# Designing an antibody Fv against the protein listed as "DNA, complete genome"

Target sequence: MNWLKGTAAAVGLMVSCVAVADSAAQVELMDNLHQRMLDALQASSVDQVTEVFGDLDRYRPGIRSSANETCFKAYEALGWVLSDLVVQADMEDPLPELKGHQKDYEQKRLACKAGA

Starting Fv, with heavy (HC) and light (LC) chains each numbered sequentially: VH: QVQLPESGPRLVKPSETLSLTCSVSGESINEYNYYWTWIRQHPGKGLEWIGNIRDDGYAYYSPSLKTRLTISIDTSKNQFYLRLNSATAADTAVYYCARNRLNFGSGEISRGTLDVWGQGTTVTVSS VL: DIVMTQSPLSLPVTPGEPASISCRSSQSLLGKKLLSSLDWYLQKPGQSPQLLIYLISNRASGVPDRFSGSGSGTYFTLKISRVEAEDVGVYYCMQNLQLPYTFGQGTKVEIK

All structures here are computed models, and the binding outcomes drawn from them are predictions rather than measurements.

## CDR-H1 and the surrounding loops

Is predicted binding better after HC N30->R, or not? Not better; it is about the same. The asparagine only grazes the target's R60, R64 and E76, whereas arginine forms a salt bridge with E76. Meanwhile HC E31 loses its bridge to target R60, and HC F104 its contact with target T50, which may cancel the gain. The starting design remains the current lead.

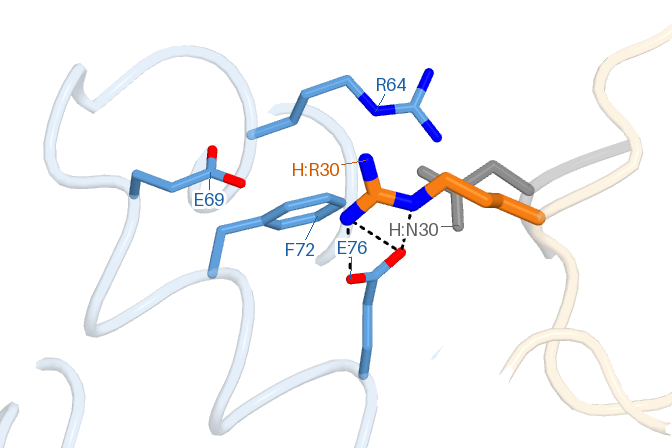
HC N30->R near target R64, E69, F72 and E76, with the old side chain gray, the new one orange and target residues blue. The close-ups each come from a single predicted structure, whose polar contacts are dashed; the text goes by what most predictions agree on, which may be fewer bonds.

If LC L34->H were the only difference from the current lead, would binding remain the same? No, it is predicted to decrease. Leucine rests against target V46 and makes a backbone hydrogen bond to target D90. Histidine still meets V46, but the pose shifts, losing that bond and the salt bridge from LC K32 to target E92. The more polar ring may sit poorly beside valine.

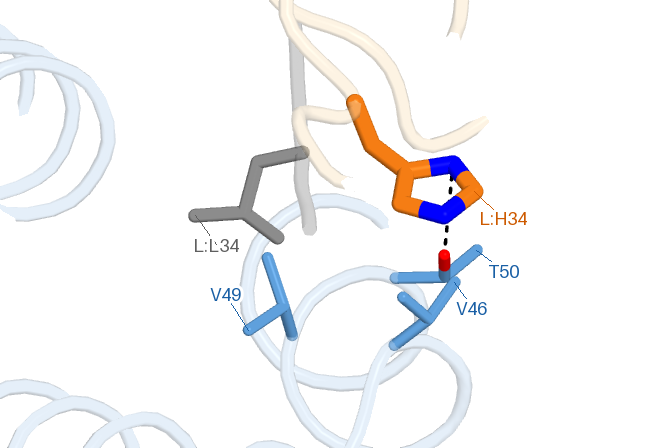
LC L34->H near target V46, V49 and T50, with the old binder overlaid on the new pose.

Does HC D56->S + I109->P strengthen or weaken the modelled complex? It weakens it. Beforehand, HC D56 brushes target W80 and HC I109 nestles against target V46 and V49. The variant has no reliable pose, so its contacts cannot be read. Proline might distort CDR-H3, but this step does not separate the replacements.

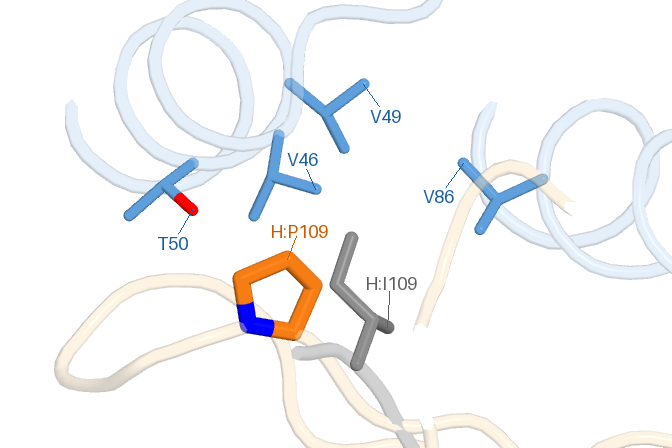
HC I109->P with target V46, V49, T50 and V86.

Is predicted binding better after HC Y32->G? No, it is worse. Tyrosine lies against the target's F53, L56, G79 and W80 and hydrogen-bonds to D57. Glycine barely reaches target E76, and the pose shifts. New contacts elsewhere apparently cannot make up for the missing ring and hydroxyl.

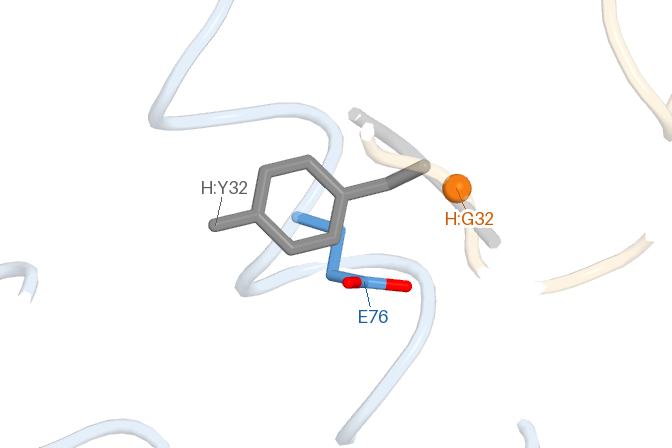
HC Y32->G near target E76, with the old binder overlaid on the new pose.

With HC D55->Q as the only change, would predicted binding stay the same? Yes, roughly. Aspartate hydrogen-bonds to target W80 but sits close to the similarly charged target E76. Glutamine removes the charge and leans on W80 without that bond, plausibly an even trade.

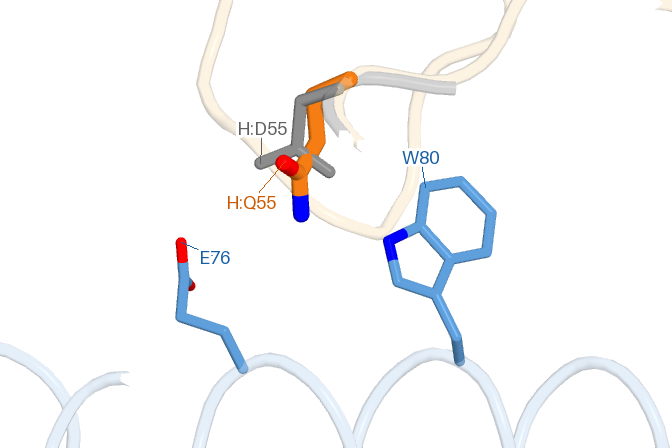
HC D55->Q beside target E76 and W80.

Does HC N30->Q strengthen or weaken the modelled complex? It does neither. Like asparagine, the longer neutral amide only skims target R60 and E76, adding no firm contact. The current lead is still the starting design.

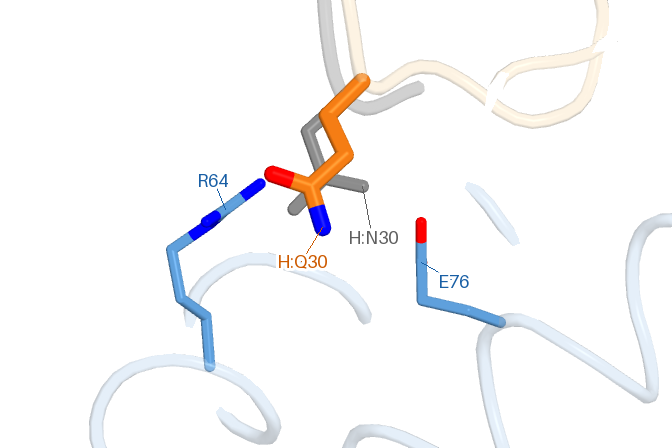
HC N30->Q near target R64 and E76.

## CDR-H2 and the surface around target W80 and E97

Is predicted binding better after HC D56->S + T113->S, or not? Better, yes. Where aspartate hardly meets target W80, HC S56 sits against target H101 and hydrogen-bonds to it. HC position 113 has no lasting contact before or after. Elsewhere, HC Y35 and R54 lose their packing with target W80, and HC E31 its bridge to target R60. The H101 bond is a plausible source of the gain, though neither replacement is tested alone. Both enter the current lead.

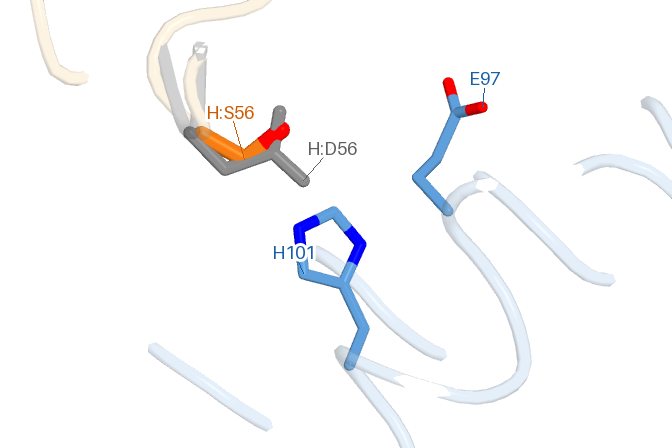
HC D56->S near target E97 and H101, with the old binder overlaid on the new pose.

If HC D55->S were the only difference, would binding remain the same? No, it is expected to fall. Serine still touches target W80 but lacks aspartate's hydrogen bond, and neighbouring HC S56 lets go of target H101. Glutamine gives up the W80 bond without evident cost in the starting design, so serine's smaller size or the lost H101 contact may matter more.

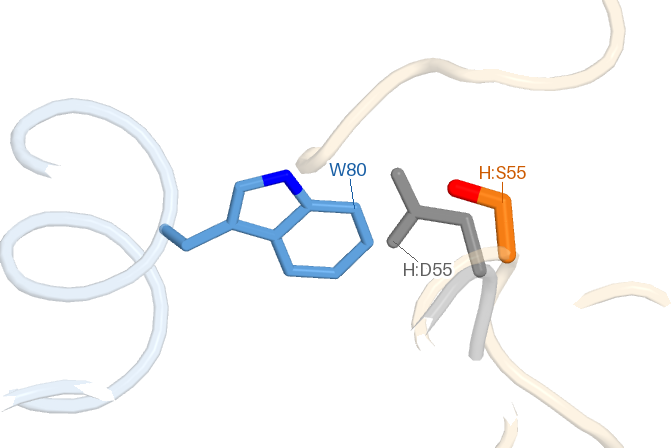
HC D55->S beside target W80.

Does HC Y60->E + R111->Y strengthen or weaken the modelled complex? It weakens it greatly. HC Y60 lies against target P96 and E97 and hydrogen-bonds to the latter, while glutamate holds no steady contact. At HC 111, both side chains rest on target V87. Exchanging a partner of E97 for a like charge seems the likelier cause, but the two effects are not isolated.

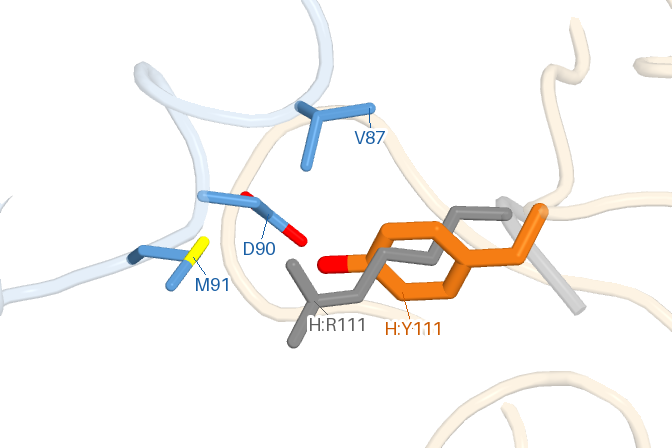
HC R111->Y with target V87, D90 and M91.

Is predicted binding better after HC R54->Y? No, it is worse. Arginine forms salt bridges with target D84 and E97. Tyrosine instead meets target W80 and D104, hydrogen-bonding to D104 in a different pose. This acidic patch appears to prefer a positive charge, and the current lead keeps its arginine.

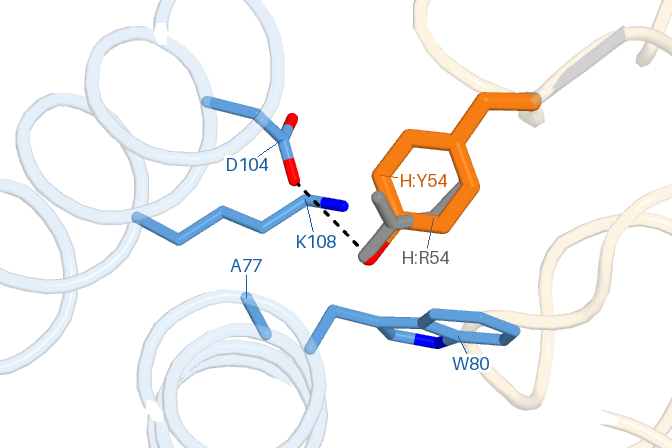
HC R54->Y near target A77, W80, D104 and K108, with the old binder overlaid on the new pose.

## CDR-H1 and the target's charged residues

If HC N30->R were the only difference from the lead as it now stands, would binding remain the same? No, it is predicted to increase. Asparagine has no steady contact here, whereas arginine bridges to target E69 and E76, lies along E76 and makes a backbone hydrogen bond to target R60. This fuller engagement may explain why a replacement that is neutral in the starting design now helps. It is carried forward.

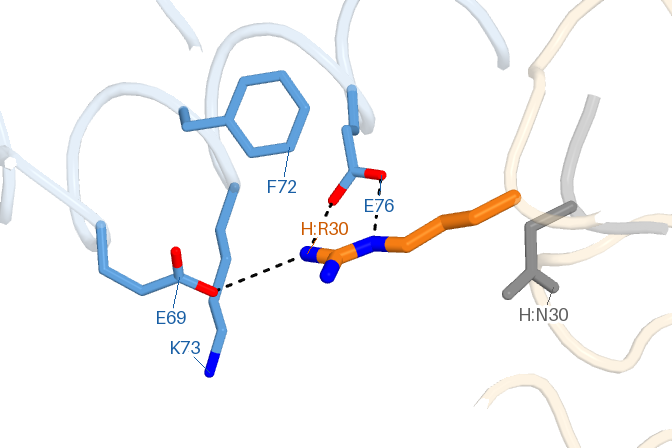
HC N30->R with target E69, F72, K73 and E76.

Does HC E31->Y strengthen or weaken the modelled complex? It strengthens it. Glutamate's salt bridge to target R60, which comes and goes between models, gives way to packing and a hydrogen bond with target D57. HC R54 also regains target W80, while HC Y58 leaves target H101. A neutral hydrogen-bond donor probably suits this largely acidic surface better than another acid. Tyrosine joins the current lead.

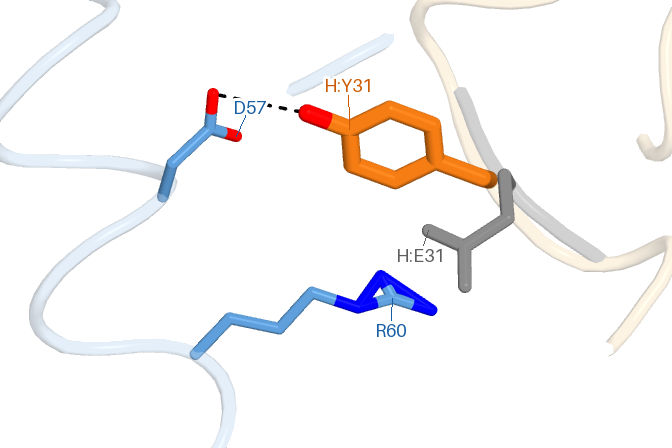
HC E31->Y beside target D57 and R60.

## CDR-H3 and the target helix from V46 to F53

Is predicted binding better after HC F104->N, or not? It is much worse. Phenylalanine presses against target T50 and F53, but asparagine finds no lasting partner, and HC I109 loses target V46. HC N103 moves against F53, apparently a poor substitute for a large nonpolar ring. Phenylalanine stays.

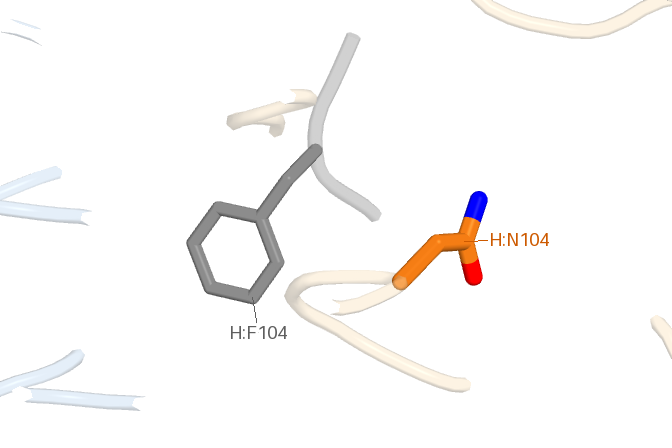
HC F104->N, with the old binder overlaid on the new pose and no target residue close enough to draw.

If HC G107->D + E108->K were the only change, would binding remain the same? No, it is predicted to rise. Both positions merely graze target V46 before and after, so their own contacts do not explain the gain. Elsewhere, LC K33 gains a hydrogen bond to the backbone of target L41, and HC R54 loses target W80. The pair is kept, with neither credited alone.

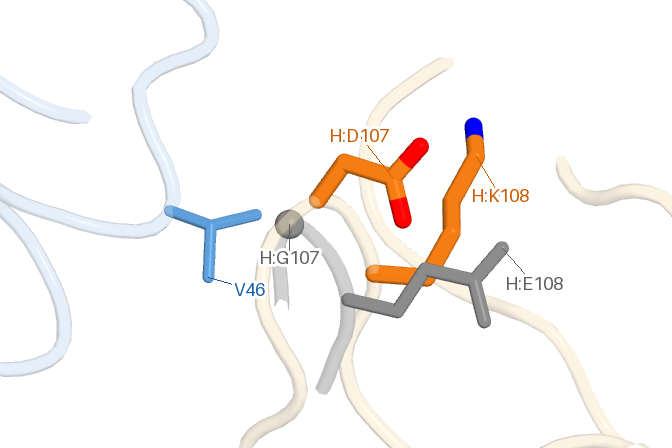
HC G107->D + E108->K near target V46.

## The whole interface

The best design carries HC N30->R + E31->Y + D56->S + G107->D + E108->K + T113->S. It is confidently modelled and predicted to bind far better than the start.

Its sequence: VH: QVQLPESGPRLVKPSETLSLTCSVSGESIRYYNYYWTWIRQHPGKGLEWIGNIRDSGYAYYSPSLKTRLTISIDTSKNQFYLRLNSATAADTAVYYCARNRLNFGSDKISRGSLDVWGQGTTVTVSS VL: DIVMTQSPLSLPVTPGEPASISCRSSQSLLGKKLLSSLDWYLQKPGQSPQLLIYLISNRASGVPDRFSGSGSGTYFTLKISRVEAEDVGVYYCMQNLQLPYTFGQGTKVEIK

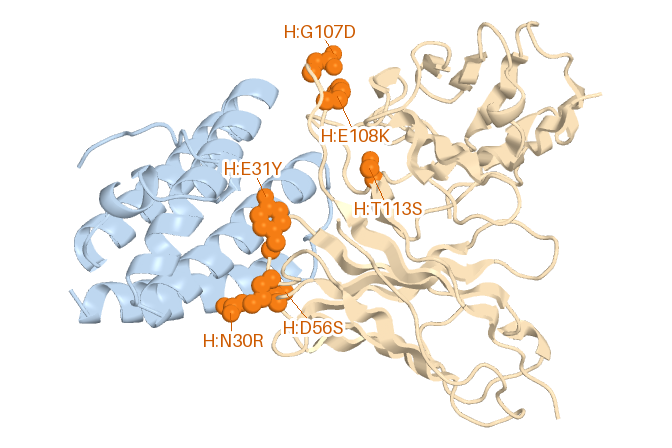
The final complex, with the target pale blue, the binder pale orange and side chains that differ from the start as orange spheres.

The predictions favor aromatic rings at HC 32 and 104 around target F53, with nonpolar HC I109 and LC L34 beside target V46. They also favor preserving the backbone hydrogen bonds from LC 32–35 to target D90.

The target's acids are best met by positive charges or hydrogen-bond donors: arginine at HC 30 for E76 and at HC 54 for D84, and tyrosine at HC 31 for D57 and at HC 60 for E97. Serine at HC 56, facing target H101, is favored together with HC S113, as is the pair HC D107 and K108.

The models argue against stripping away those aromatic rings, or placing tyrosine at HC 54, serine at HC 55 or histidine at LC 34. Glutamate at HC 60 and proline at HC 109 also look risky, although each is seen only alongside another replacement.